# Substitutions in a minibinder for a Mut7-C RNAse domain-containing protein

The target is a Mut7-C RNAse domain-containing protein from Methanomicrobia.

Target sequence: MKENKGEKELRFVTDRMLGKLSTWLRILGHDTVYAAEVKGKSVEGEEDEDKALVAFAEHEARILLTRDKNLASSARKRGVQCVQIKTDDAMEQLKELLRHNVFINLEPVPARCSECNARVRKVAEGEEAILREKSYVPASMVGKCEFWVCERCGRIYWEGGHWRNMRERLRQLK

Starting binder sequence: VTVEEVKKLIEESDLSDEEKEMLYQVAEIIAKYGGNEELEEVYRLIKKNGAEAFLEYAKSMFYYFILNFQ

Predicted complex (target, then binder):
């Protein structure tokens, strides 16, 4: 798989068993939809949920990530790119993606909200009031570092000293 | 401010035992990598806005994510 600079980024949809992986992929900057967020379940049973998920992945041109072998097989029959995830640990799951030639970004970036998948934007000078609205943002940090805000849910993000540790551990995945 | 002082504030809170245990681990990470200045800021955050604010702080600083590496 080739990476095109500035043109295409990998986009995902994950089944209900892969919530932590969804969060990780969002932290790594990938547009990732979690199955519980997919609307359009209108028919009875597990098969309808599976069909809806595959149809969603096809319609939005997303890579489907699932632990379910039958769902993965169904997706492939429809021509949907799919990876069956076999391990339980999120870090091992990222390794699985790399082994299947799904070359995810391994640098954490403030591009996607880990909570709701919307884009984040940089908080501008003169916008400090939105930081003060959040009880979890220490007032003393305002003006000392860069902040990002989720455009949908309003969650505030910033980089602490521990960010370098996280980058180092992700680098060890290759 | 010491990591034990932060943990005492967490212990005294109304958070669940599971939430407290997670925040104890976050406090240790902050002490190790964030230095005394960040630990003092978290202490004041808890004193001013409660331990629930620290839980949300941890989510925004990716500490919850890092704990999955332990």
């Amino acid at each position: 798989m080739k990476e095109n600079k500035g043109e295409k980024e990998l986009r995902f949809v994950t089944d209900r068993m892969l919530g932590k992986l969804s969060t990780w992929l969002r932290i790594l900057g990938h547009d990732t939809v979690y199955a519980a967020e997919v609307k359009g379940k209108s028919v009875e049973g597990e098969e309808d949920e599976d069909k809806a998920l595959v149809a969603f992945a096809e319609h939005e041109a997303r890579i489907l990530l699932t632990r379910d072998k039958n769902l993965a097989s169904s997706a492939r029959k429809r021509g949907v790119q799919c990876v069956q995830i076999k391990t339980d640990d999120a870090m091992e799951q990222l390794k699985e993606l790399l082994r299947h030639n799904v070359f995810i970004n391994l640098e954490p970036v403030p591009a996607r909200c880990s909570e709701c998948n919307a884009r984040v934007r940089k908080v501008a000078e003169g916008e400090e009031a939105i930081l003060r609205e959040k009880s979890y943002v220490p007032a003393s940090m305002v003006g000392k570092c860069e902040f990002w805000v989720c455009e949908r849910c309003g969650r505030i993000y910033w980089e602490g000293g521990h960010w370098r540790n996280m980058r180092e551990r992700l680098r060890q995945l290759k | 401010v010491t990591v034990e002082e932060v943990k005492k504030l967490i212990e005294e809170s109304d958070l669940s035992d599971e939430e407290k245990e997670m925040l104890y681990q976050v406090a240790e990470i902050i002490a190790k990598y964030g230095g005394n200045e960040e630990l003092e800021e978290v202490y004041r955050l808890i004193k001013k806005n409660g331990a629930e604010a620290f839980l949300e702080y941890a989510k925004s600083m990716f500490y919850y994510f890092i704990l999955n590496f332990q």

All structures and binding effects here come from computation rather than measurement.

## E41→V and Y57→V

The parent, meaning the best design so far, is initially the starting binder. Its E41, in helix 3, hydrogen-bonds to target S140, and its Y57, in helix 4, rests against target P138 and W158. Does a mutant with valine at both positions retain, exceed or fall short of the parent's binding?

Prediction: It falls far short, and no reliable bound arrangement emerges. Valine is short, lacks a polar group and suits helices poorly, so either substitution could be responsible.

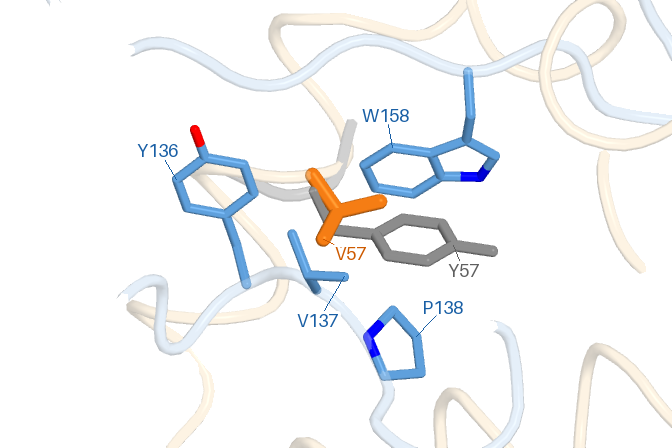
Y57→V laid onto the parent's pose near target Y136, P138 and W158, with the old side chain gray, the new one orange and target residues blue. Dashes in these pictures mark polar contacts in a single prediction; the discussion ignores those that don't recur across predictions.

## F69→L

In the binder's terminal loop, F69 contacts target W24, M91 and R169, and its backbone hydrogen-bonds to that arginine. Does the leucine mutant hold onto the target as well as the parent?

Prediction: Yes, about as well, and the parent is kept. L69 still meets target W24 and R169 but loses M91 and the hydrogen bond, suggesting that the aromatic ring is dispensable.

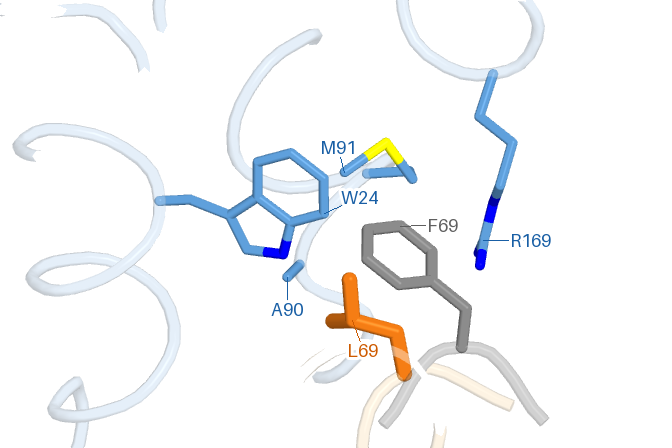
F69→L near target W24, M91 and R169, with the parent laid onto the mutant's pose.

## N49→H and F62→L

Binder N49, in helix 3, touches target S135 and hydrogen-bonds to its backbone. Binder F62, in a loop, nestles among target I27, Y157, W163 and M166. What happens to binding if we go with histidine at 49 and leucine at 62?

Prediction: It is roughly unchanged, and the parent stays. H49 touches target S135 without the hydrogen bond, while L62 keeps all its predecessor's partners except Y157. Leucine probably covers enough of this hydrophobic patch.

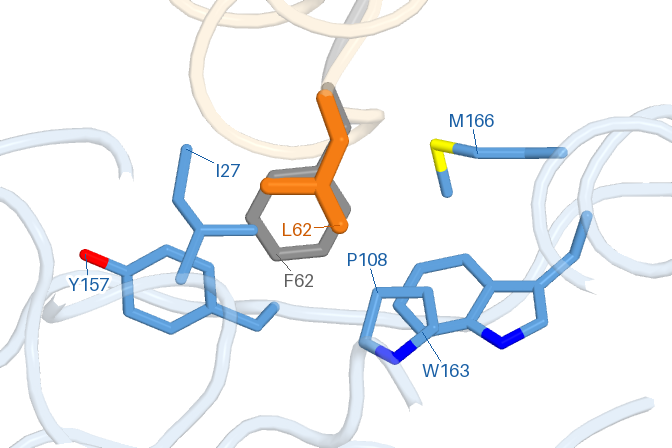
F62→L among target I27, Y157, W163 and M166.

## E56→M and F69→E

Binder E56, in helix 4, lies against target Y136 and engages target R155 through a salt bridge and a backbone hydrogen bond. Binder F69 meets target W24, M91 and R169. In which direction do methionine at 56 and glutamate at 69 shift affinity?

Prediction: Downward; affinity likely drops. M56 keeps only target Y136, while E69 gains a salt bridge to target R169 but leaves W24. The new charge pair apparently cannot offset the losses, though the two substitutions' effects cannot be separated.

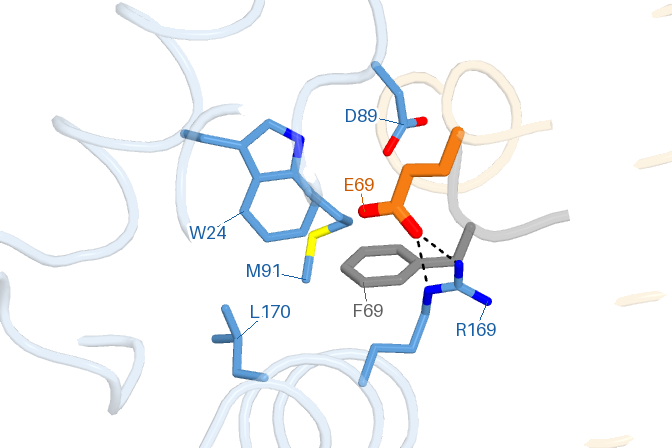
F69→E near target W24, M91 and R169.

## E56→D and F69→H

Binder E56, the partner of target Y136 and R155, now becomes aspartate, and binder F69, beside target W24, M91 and R169, becomes histidine. Does this compromise binding?

Prediction: No, binding is about intact, and the parent remains. D56 preserves all the glutamate's interactions, while H69 touches only target A90. Since position 69 gives up target W24 here too, the previous mutant may have suffered mainly from losing target R155.

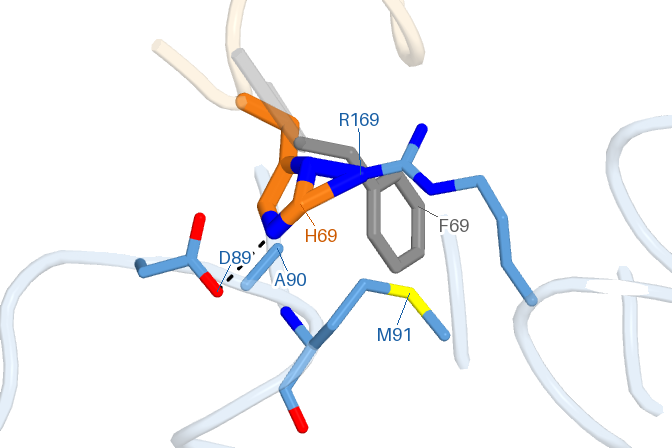
F69→H near target A90, M91 and R169, with the parent laid onto the mutant's pose.

## I29→F

Binder I29, in helix 2, has no lasting contact with the target. What happens to binding in the phenylalanine mutant?

Prediction: It likely goes up, and this mutant becomes the parent. F29 only grazes target N165, which binder Y33 no longer touches. Binder K59 settles against target R155, despite their like charges. These contacts do not readily explain the gain.

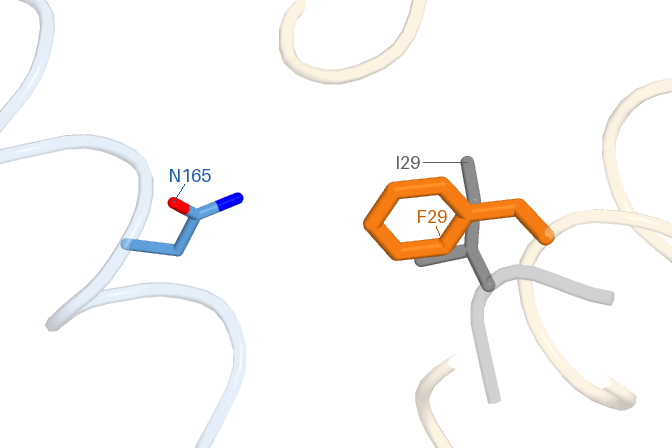
I29→F near target N165.

## M61→D

Binder M61, in helix 4, lies against target W158 and H162, and its backbone hydrogen-bonds to the histidine. Does the aspartate mutant retain, exceed or fall short of the parent's binding?

Prediction: It falls short. D61 hydrogen-bonds to the backbone of target G160 but loses both rings. A short, charged side chain probably covers them poorly compared with flexible, nonpolar methionine.

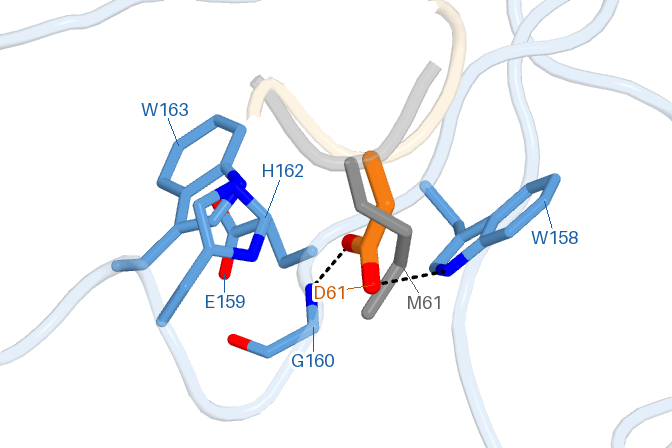
M61→D near target W158, G160 and H162.

## G34→E and F65→A

Binder G34, in helix 2, makes no consistent target contact, while binder F65, in helix 5, leans on target W24 and I27. With glutamate at 34 and alanine at 65, does the binder hold on as well as before?

Prediction: Yes, and even better, so both substitutions are carried forward. A65 touches target W24 and hydrogen-bonds to it through the backbone, and binder F62 adds target S114 and H162. E34 finds no steady partner. Less bulk at 65 may let the binder seat better, or replacing glycine may stabilize helix 2; neither effect is isolated.

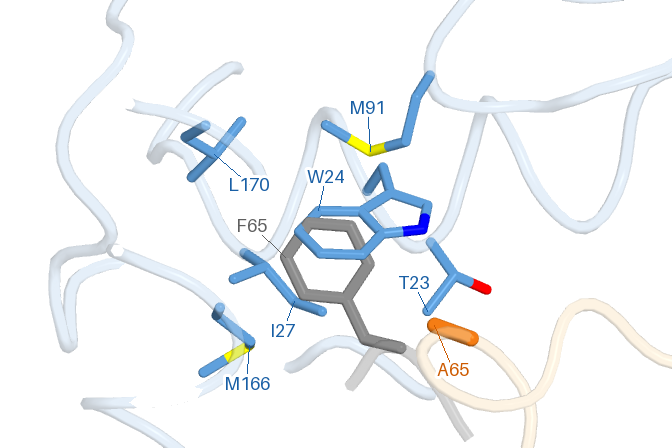
F65→A near target W24, I27 and M166.

## S60→N and F62→A

Binder S60, in helix 4, sits against target Y136 and W158 and hydrogen-bonds to target R155 and the I156 backbone. Binder F62 contacts target I27, S114, Y157, H162, W163 and M166. What happens to binding if we go with asparagine at 60 and alanine at 62?

Prediction: It gets much weaker. A62 reaches only target I27. N60 keeps the bond to target I156 but loses the W158 contact and the R155 bond. An uncovered hydrophobic patch and crowding at 60 could both contribute.

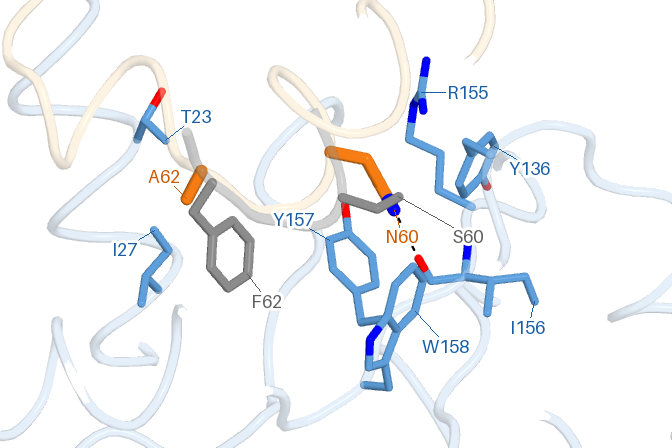
S60→N and F62→A near target I27, R155, I156, Y157 and W158.

## N68→H

Binder N68, in the terminal loop, just brushes target K20 and D89. In which direction does histidine shift affinity?

Prediction: Neither; affinity is likely about the same, and the parent stands. H68 rests against target K20, a contact that seems to offer no advantage over the asparagine's.

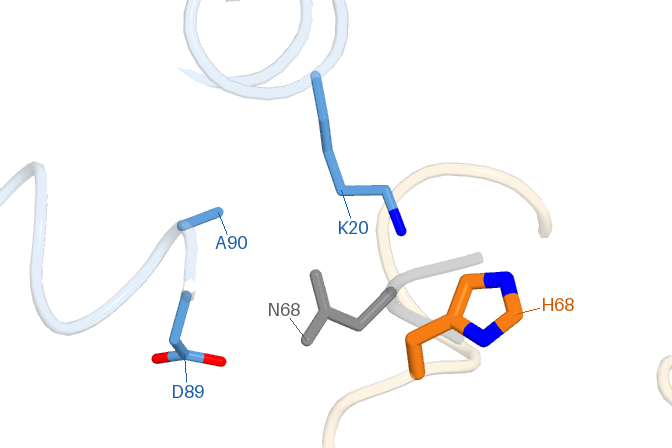
N68→H near target K20 and D89.

## S60→I

Binder S60 hydrogen-bonds to target strand residues R155 and I156 while touching Y136 and W158. Does isoleucine here compromise binding?

Prediction: Yes, severely. I60 contacts target Y136, R155 and Y157 but makes neither hydrogen bond, and binder E56 loses its backbone bond to R155. The site appears to need a small polar group, which extra nonpolar contact cannot replace.

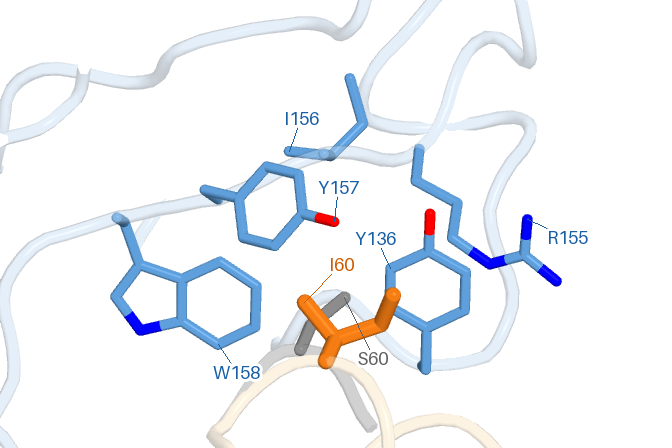
S60→I near target Y136, R155, I156 and Y157.

## E41→N

Binder E41 touches target P138 and hydrogen-bonds to target S140. What happens to binding in the asparagine mutant?

Prediction: It likely stays put, and the parent is retained. N41 loses target P138 but keeps the S140 bond, so a neutral polar side chain seems sufficient.

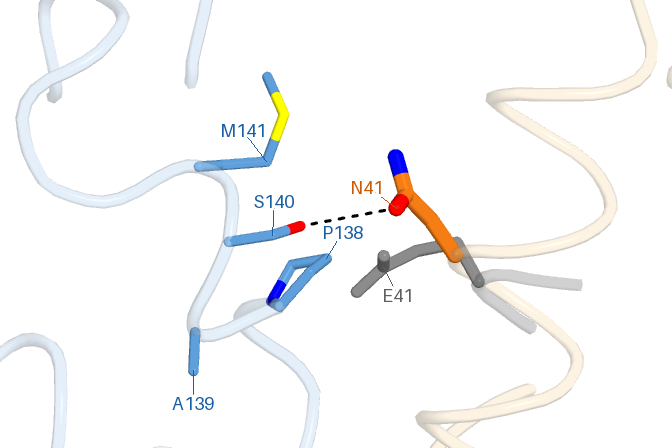
E41→N near target P138 and S140.

## N49→G

Binder N49 contacts target S135 and hydrogen-bonds to its backbone. Does the glycine mutant retain, exceed or fall short of the parent's binding?

Prediction: It roughly retains it, leaving the parent in place. G49 has no lasting target contact, while binder Y64 now meets target K20. The hydrogen bond to S135 probably contributes little.

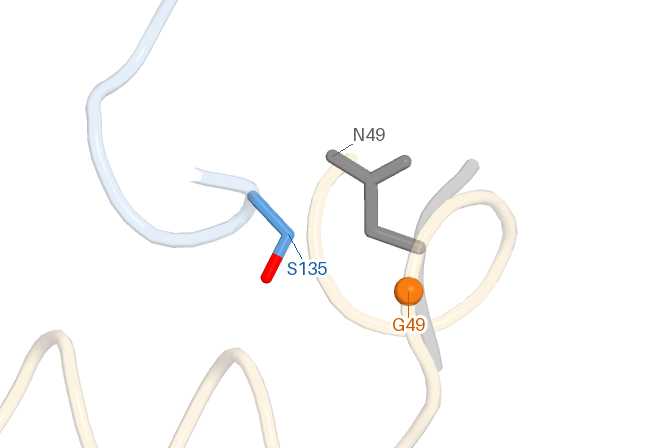
N49→G near target S135.

## N49→S and F69→I

Binder N49 bonds to the backbone of target S135, and binder F69 now only skims target K20. With serine at 49 and isoleucine at 69, does the binder hold on as well as before?

Prediction: Yes, and better still, making this mutant the parent. S49 and I69 only graze target S135 and K20, respectively. Elsewhere, binder E34 gains a hydrogen bond to target N165, and binder S60 loses contact with target Y136. The new bond may help, but the local contacts do not explain the gain, and neither substitution can be credited alone.

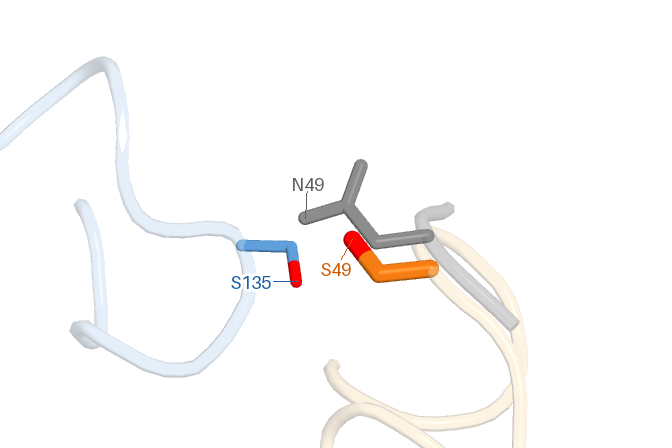
N49→S near target S135.

## E41→T and S60→M

Binder E41 touches target P138 and bonds to S140. Binder S60 touches target W158 and bonds to R155 and the I156 backbone. What happens to binding if we go with threonine at 41 and methionine at 60?

Prediction: It gets far weaker. T41 keeps only target P138. M60 spreads over target E115, Y136, R155 and Y157 without hydrogen bonds, and binder E56 again loses its backbone bond to R155. The resemblance to S60→I points to position 60, though T41 may add to the loss.

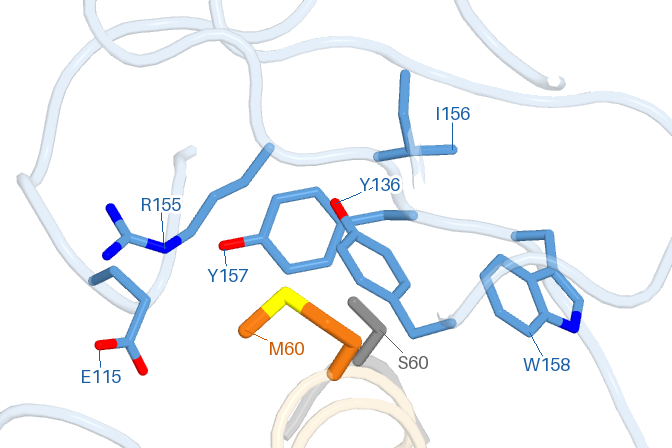
S60→M near target E115, Y136, R155 and Y157.

## The design with I29→F, G34→E, N49→S, F65→A and F69→I

The best design overall carries these substitutions. Its interface is modelled with confidence, and it is predicted to bind far better than the starting binder.

Final binder sequence: VTVEEVKKLIEESDLSDEEKEMLYQVAEFIAKYEGNEELEEVYRLIKKSGAEAFLEYAKSMFYYAILNIQ

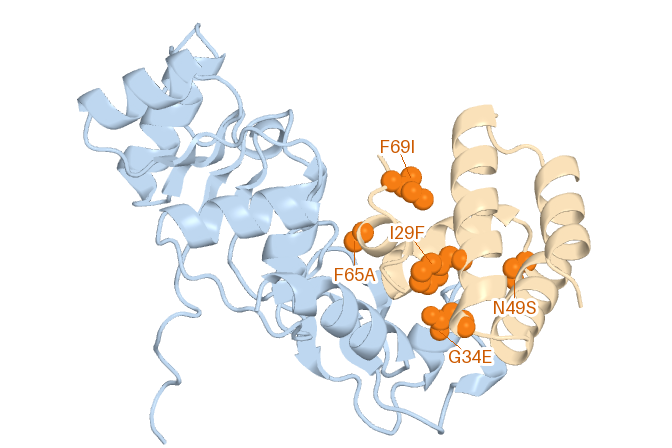
The whole final complex, with the target pale blue, the binder pale orange and side chains that differ from the start as orange spheres.

## What this target wants from a binder

The predictions favor an interface built on binder helix 4 and the loop after it. Serine at 60 is the clearest preference, hydrogen-bonding to target R155 and I156; every mutant with a larger residue there fares far worse. Around it, they favor an acid at 56 to pair with target R155, methionine rather than aspartate at 61 against target W158 and H162, and phenylalanine or leucine at 62 against target I27, W163 and M166. Tyrosine at 57 and glutamate or asparagine at 41 also look worth keeping, although the losses involving binder positions 41, 56, 57 and 62 all come from double mutants.

Farther out on the binder, the predictions favor phenylalanine at 29, glutamate at 34 together with alanine at 65, and serine at 49 together with isoleucine at 69. Positions 49, 68 and 69 tolerate some variety. The changes to avoid, by these predictions, are adding bulk at 60, removing the charge at 56, and stripping large nonpolar or aromatic side chains from 57, 61 and 62.